The starting design is a helical minibinder of 72 residues, modelled against a YdhG-like domain-containing protein from Hyphomicrobiales.

Starting design: QLRFFSPEQFLRFFSTYFKMRYGGDAAELERLAAPEILEAYRRGRFKSDDELFALIARQAERVRRRLEARAQ

Target: MKSPPISAEVAAVFRNYPPSIRTCLIEVRQLIFSVAASTEEIGPLSETLKWGEPAYLTEVSKSGSTIRLGRISGQPNLCAIYFNCKTTLLDSFRAQFADVLTLSGDRAIILDPDRALPRAPLQICLLMALTYHRAKQLAIKKRARQRNAR

Backbone model:
């Protein structure tokens, strides 16, 4: 499965990670682009830096919320996928995936780079983030139809 | 860590995917289609988690089409 080349500015950030963290977060990057490629409504992703960290945005479709990748302050052997804390994503992840993912606060999936990624549940979580706003619009339309049908 | 997920975990992954792509209620989907969803998992021949996600995507489209046809 192929993802696009990393831009020079983002590549510099990946190069500065410790090797195991770099390998882990590059694998997560692959999953992000793979989910987007398999899901038409997400469209092309923008890759940039936010707060010095790789960030993935749906600027064209506006279907989702920003995903960031990074390290964890005070935990040099771990890394994380970060989500916008104003979304309900972590609540949803906790409800559906707490038995297979390590979740922290309102914004992070915690990853151990020395262990194999739980790729299938991560792909679902990444889909949820990348379609976050679109899914809310679908829910609004369904509720409006239910009110009108009564 | 394990490639294998229980049928319950698979149904949860499927229902979450379906709701995110097509909307609706997960409990309603499960009531209408859980045997079909679980049969697809039992019959699935996959060697990776990526193939599991692809199975979910394919079966979700099939289930969506069938449920839409029934509603018409």
């Amino acid at each position: 499965m192929k993802s696009p080349p990393i831009s020079a500015e983002v590549a510099a950030v990946f190069r500065n990670y410790p090797p195991s963290i770099r390998t882990c977060l590059i694998e997560v990057r692959q999953l992000i682009f793979s989910v987007a490629a398999s899901t038409e409504e997400i469209g092309p992703l923008s890759e940039t830096l936010k707060w010095g960290e790789p960030a993935y945005l749906t600027e064209v479709s506006k279907s989702g919320s920003t995903i960031r990748l990074g390290r964890i302050s005070g935990q040099p052997n771990l890394c994380a996928i970060y989500f916008n804390c104003k979304t309900t994503l972590l609540d949803s992840f906790r409800a559906q995936f707490a038995d297979v993912l390590t979740l922290s606060g309102d914004r992070a999936i915690i990853l151990d780079p020395d262990r194999a990624l739980p790729r299938a549940p991560l792909q679902i979580c990444l889909l949820m983030a990348l379609t976050y706003h679109r899914a809310k619009q679908l829910a609004i339309k369904k509720r409006a139809r239910q009110r009108n049908a009564r | 860590q394990l490639r294998f997920f229980s049928p319950e975990q698979f149904l949860r992954f499927f229902s979450t995917y379906f709701k995110m792509r097509y909307g609706g209620d997960a409990a309603e989907l499960e009531r209408l289609a859980a045997p079909e969803i679980l049969e697809a998992y039992r019959r699935g021949r996959f060697k990776s988690d990526d193939e599991l996600f692809a199975l979910i995507a394919r079966q979700a489209e099939r289930v969506r089409r069938r449920l839409e046809a029934r509603a018409q």

All structures and changes in binding described here are computed predictions, not laboratory measurements.

The binder's first helix lays Phe13, Thr16, Tyr17 and Met20 across a nonpolar target surface that includes Phe97, Pro121, Ile124, Leu127 and Met128. At one end, binder Gln9 and Arg12 meet target Asp99, with Phe5 in a nearby loop; at the other, binder Arg21 pairs with target Glu41. The third helix brings Asp49, Asp50 and Phe53 to the target stretch from Arg119 to Ile124. Each variant is made from and compared with the best design so far, called the template.

## Variant 1: p.Arg12Lys

With lysine replacing arginine in the first helix, predicted affinity decreases sharply. Arg12 forms a salt bridge with target Asp99 and lies against Gln96, hydrogen bonding to its backbone. Lys12 only grazes Gln96, the binder shifts, and its Gln9 loses a hydrogen bond to Asp99. Positive charge alone seems insufficient, probably because arginine's broad guanidinium group can serve several partners at once.

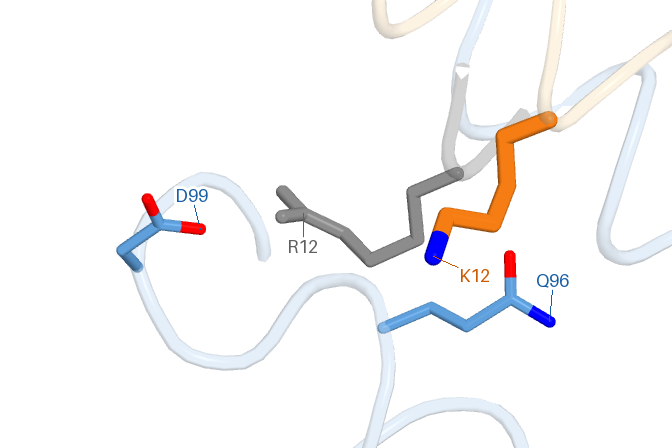
The change p.Arg12Lys, with the old side chain in gray, the new one in orange, and target Gln96 and Asp99 in blue. Throughout, dashed lines are the polar contacts of just the one model drawn; only those that persist from model to model count as bonds in the text.

## Variant 2: p.Phe13Val

Valine at the next position is expected to give a much weaker binder. Phe13 rests against target Phe97 and Pro121, whereas the variant cannot be placed reliably on the target. Valine is also nonpolar, but it may be too short to span this space, and it is less suited to a helix.

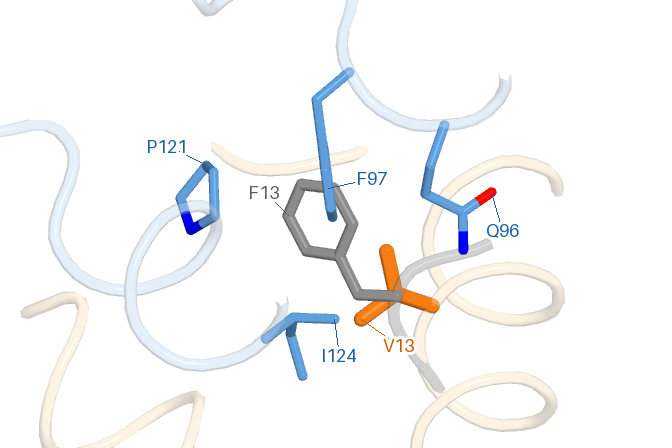
The change p.Phe13Val beside target Gln96, Phe97, Pro121 and Ile124.

## Variant 3: p.Leu52Glu

Glutamate replaces a leucine in the third helix, and the predicted effect is negative. Leu52 just brushes target Ala120, and Glu52 has no lasting contact. Elsewhere, binder Thr16 trades target Ile124 for Gln96, and binder Met20 leaves Ala135. So marginal a direct contact explains little; the new charge may disturb how the binder's helices sit together.

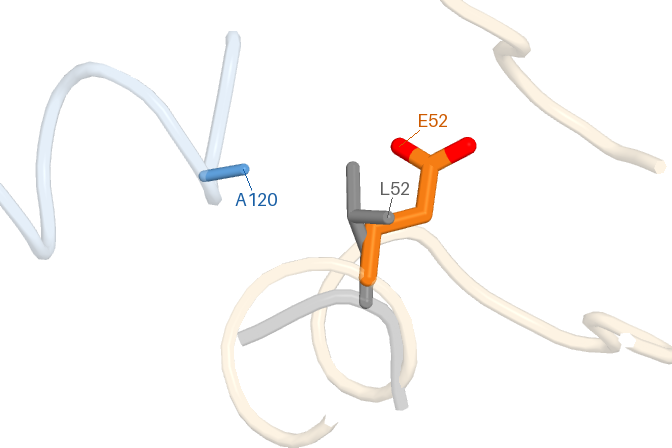
The change p.Leu52Glu near target Ala120.

## Variant 4: p.Asp49Tyr

With tyrosine at position 49, the design is far less likely to bind, by the model. From the third helix, Asp49 fits against target Arg119 and Ala120 and hydrogen bonds to their backbone. No dependable binding arrangement emerges with tyrosine, whose bulky ring presumably cannot stand in for a compact carboxylate so close to the main chain.

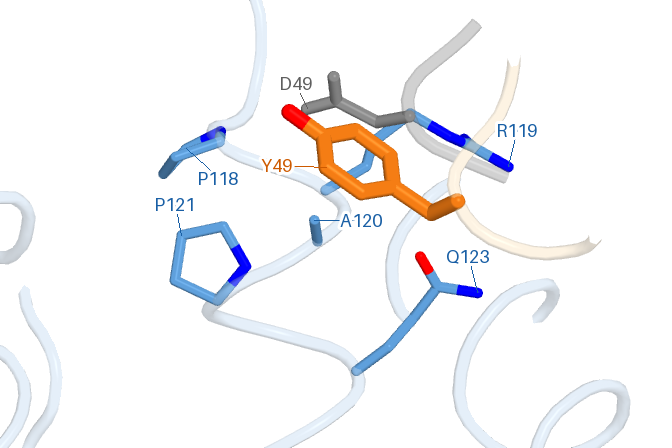
The p.Asp49Tyr variant laid onto the template's pose, near target Pro118, Arg119, Ala120 and Pro121.

## Variant 5: p.Phe13Asp

Placing aspartate at position 13 greatly decreases predicted affinity. The ring that met target Phe97 and Pro121 is gone, and the binder's placement becomes uncertain. Burying a charge on this nonpolar surface is likely to be costly, and nearby target Asp99 may add repulsion.

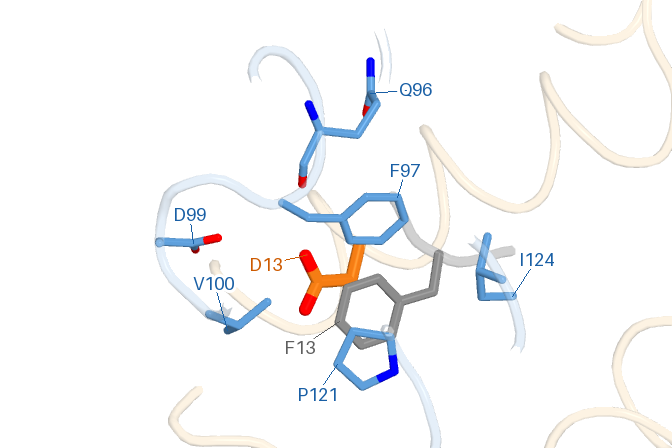
The p.Phe13Asp variant laid onto the template's pose, among target Phe97, Asp99, Val100 and Pro121.

## Variant 6: p.Phe13His

Histidine at the same position has a strongly negative predicted effect. His13 keeps target Phe97 as a neighbour but exchanges Pro121 for Gln96, to which it hydrogen bonds. Meanwhile binder Arg12 loses its salt bridge and backbone hydrogen bond, and Thr16 parts from target Ile124. A new hydrogen bond apparently cannot make up for the disruption around this smaller, more polar ring.

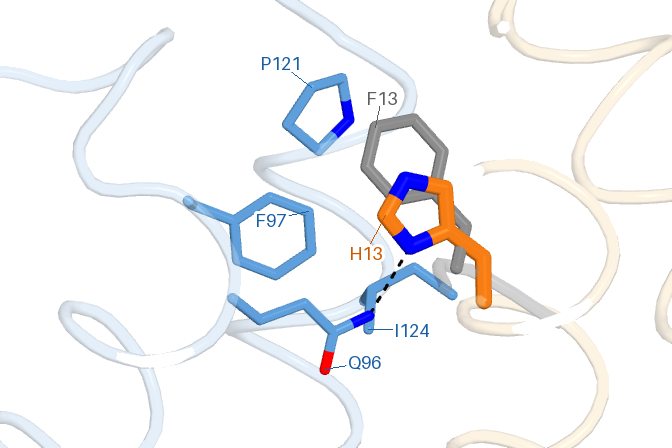
The change p.Phe13His with target Gln96, Phe97, Pro121 and Ile124.

## Variant 7: p.Arg12Gln

The variant with glutamine at position 12 is expected to be a far weaker binder. Gln12 still lies against target Gln96, but it has neither arginine's backbone hydrogen bond nor its salt bridge to Asp99. Binder Gln9 again loses its bond to Asp99. Together with the lysine result, this suggests that the site needs both the charge and the hydrogen bonding geometry of arginine.

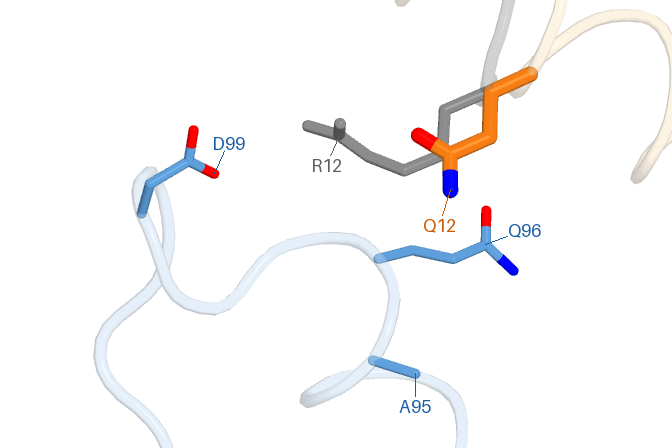
The change p.Arg12Gln beside target Ala95, Gln96 and Asp99.

## Variant 8: p.Tyr17Ile

Isoleucine at position 17 makes binding much less likely, by the model. Tyr17 extends from the first helix onto target Ile124 and Leu127; with isoleucine, the model settles on no trustworthy complex. Since tyrosine's contacts here are nonpolar, the reach and flat face of its ring may be what matters.

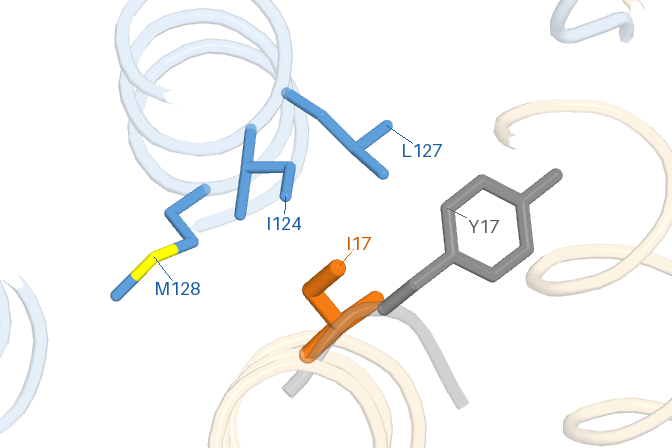
The change p.Tyr17Ile with target Ile124, Leu127 and Met128.

## Variant 9: p.Met20Ala

With alanine replacing methionine in the first helix, predicted affinity increases, and this variant becomes the template. Met20 touches target Met128 and Ala135. Ala20 sits against Leu127 and Met128, and its backbone hydrogen bonds to target Thr131. Binder Arg21 loses some close contact with target Glu41 but keeps the salt bridge. A methyl group plausibly lets the helix settle nearer the target than the long methionine allows.

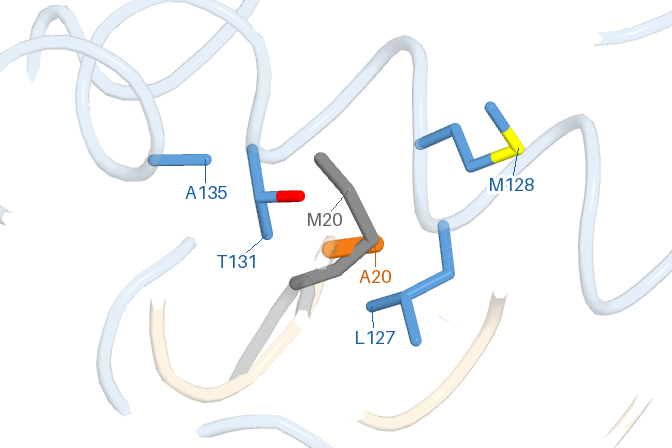
The change p.Met20Ala among target Leu127, Met128, Thr131 and Ala135.

## Variant 10: p.Thr16Ala

Alanine one helical turn earlier has a positive predicted effect, so it joins Ala20 in the template. In the previous template, Thr16 contacts target Phe97, Ile124 and Met128, while Ala16 retains only Phe97. The contacts therefore do not explain the gain. Alanine's preference for helices, or the removal of a hydroxyl from nonpolar surroundings, could be responsible.

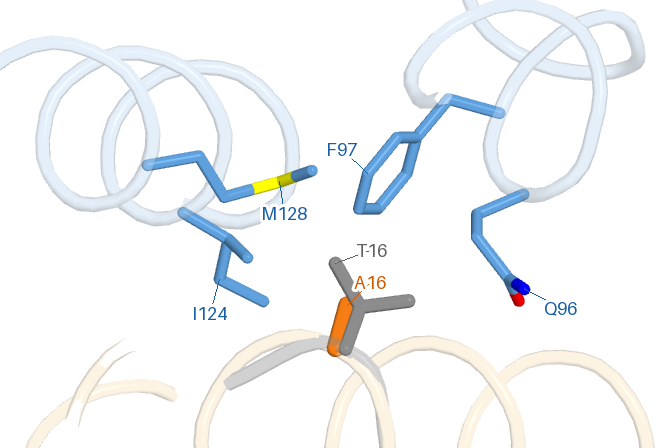
The change p.Thr16Ala beside target Gln96, Phe97, Ile124 and Met128.

## Variant 11: p.Phe5Met

Methionine in the loop before the first helix is expected to make a weaker binder. Phe5 covers target Val100 and Pro121, but Met5 only skims Ala120. The binder moves: its Tyr17 gains target Ile124, while Phe13 leaves target Phe97 and Val100, and Gln9 loses its hydrogen bond. A rigid ring may hold this end in register better than a flexible chain does.

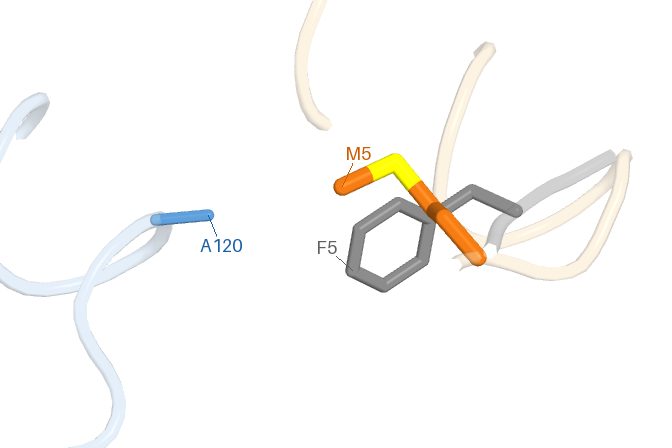
The change p.Phe5Met near target Ala120, with the old binder laid onto the new pose.

## Variant 12: p.Phe13Leu

When leucine takes position 13, predicted affinity decreases. In the current template, Phe13 nestles among target Phe97, Val100, Pro121 and Ile124. Leu13 reaches only Phe97 and Pro121, and binder Ala16 loses touch with Phe97. Leucine seems to offer suitable chemistry while filling the space less completely.

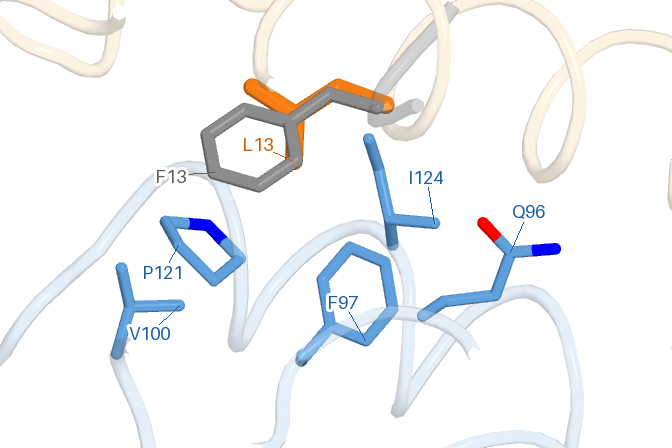
The change p.Phe13Leu among target Phe97, Val100, Pro121 and Ile124.

## Variant 13: p.Arg21His

The predicted effect of histidine at position 21 is strongly negative. Near the end of the first helix, Arg21 runs along target Thr39 and Leu127, forms a salt bridge with Glu41, and hydrogen bonds through its own backbone to Arg134. The variant has no convincing docked position. Histidine, shorter and mostly uncharged, probably cannot supply the same pairing with Glu41.

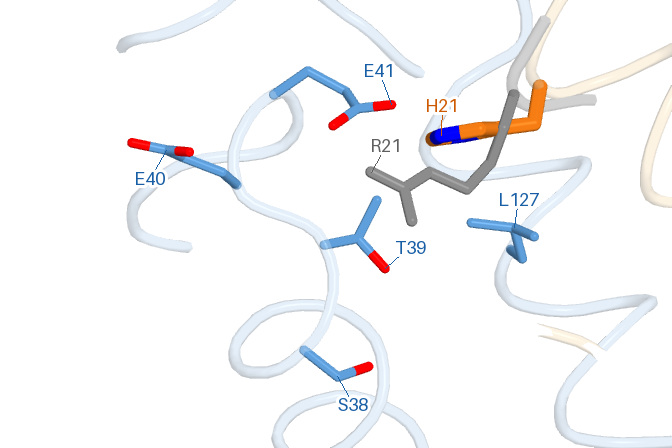
The p.Arg21His variant laid onto the template's pose, near target Thr39, Glu40, Glu41 and Leu127.

## Variant 14: p.Phe53Val

With valine at position 53, the design is more likely to bind, by the model, and the change is carried forward with both alanines. Phe53 leans from the third helix on target Gln123 and Ile124, whereas Val53 meets Ala120 and Gln123. Binder Phe5 also gives up target Pro121. The smaller side chain may seat the third helix more comfortably, although the contacts alone do not establish this.

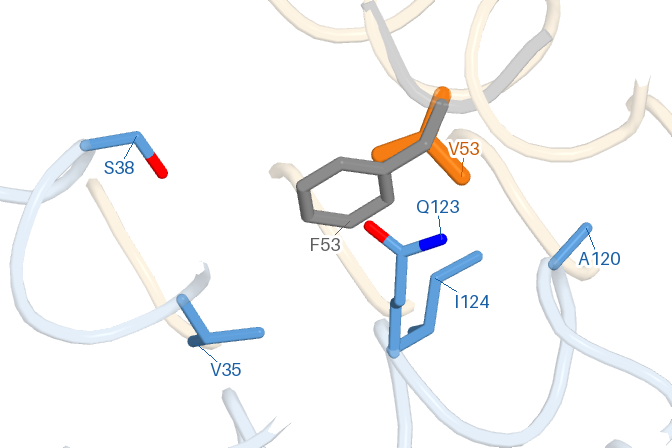
The change p.Phe53Val with target Ala120, Gln123 and Ile124.

## Variant 15: p.Phe5Tyr

Tyrosine at loop position 5 leaves predicted affinity about the same, and the template keeps phenylalanine. Tyr5 preserves the contact with target Val100 and adds Ala120. Set beside the methionine result, this suggests that the aromatic ring is useful and the hydroxyl merely tolerated.

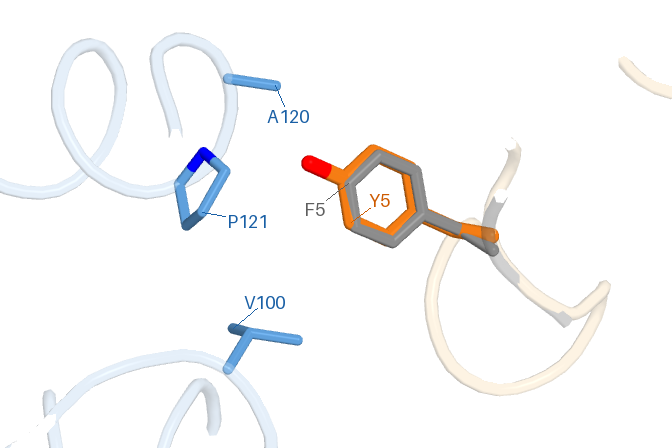
The change p.Phe5Tyr beside target Val100, Ala120 and Pro121.

## Variant 16: p.Asp49Trp

Tryptophan at position 49 is expected to yield a much weaker binder. Aspartate's hydrogen bonds to the backbone of target Arg119 and Ala120 disappear, and Trp49 finds no consistent partner. Binder Phe5, Ala16 and Arg21 also lose contact with target Val100, Phe97 and Leu127, respectively. As with tyrosine here, the cause could be the added bulk, the missing carboxylate, or both.

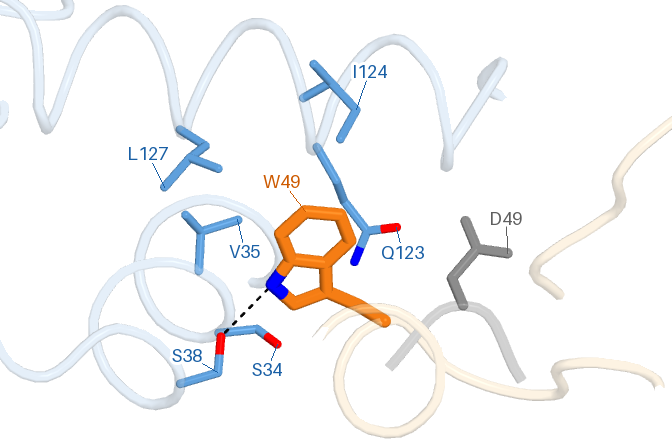
The change p.Asp49Trp, with the old binder laid onto the new pose, showing target Val35, Ser38, Gln123, Ile124 and Leu127.

## The final design

The best design overall is variant 14, p.Thr16Ala + p.Met20Ala + p.Phe53Val. It is expected to be a much stronger binder than the starting design, and its interface is modelled with confidence.

Final design: QLRFFSPEQFLRFFSAYFKARYGGDAAELERLAAPEILEAYRRGRFKSDDELVALIARQAERVRRRLEARAQ

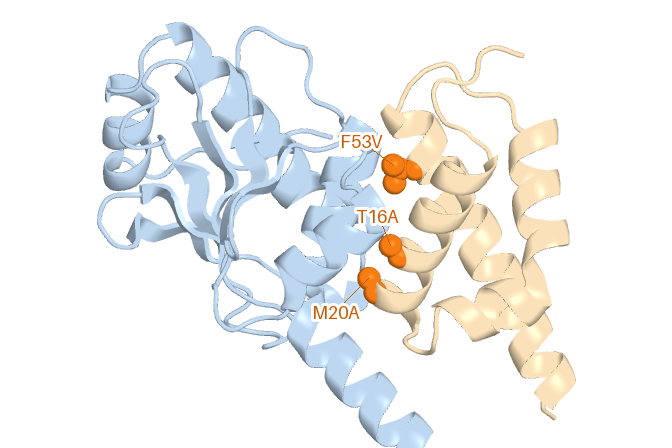
The whole final complex, with the target in pale blue, the binder in pale orange, and the changed side chains Ala16, Ala20 and Val53 as orange spheres.

## What this target wants

The predictions favor a helix that presents aromatic rings to the target's nonpolar surface: Phe13 among target Phe97, Val100, Pro121 and Ile124, and Tyr17 on Leu127. At loop position 5, either phenylalanine or tyrosine suits target Val100. Around these rings, smaller side chains are preferred, with alanine at binder positions 16 and 20 and valine at 53.

They also favor specific polar anchors at the edges: binder Arg12 for target Asp99 and the Gln96 backbone, Arg21 for target Glu41, and Asp49 for the backbone of target Arg119 and Ala120. Binder Gln9 and Asp50 add polar contacts, though neither is varied here.

The changes to avoid, by the model, are smaller or more polar residues at 13, loss of the ring at 5 or 17, shorter substitutes for the anchoring arginines, bulky aromatics at 49, and glutamate in place of Leu52.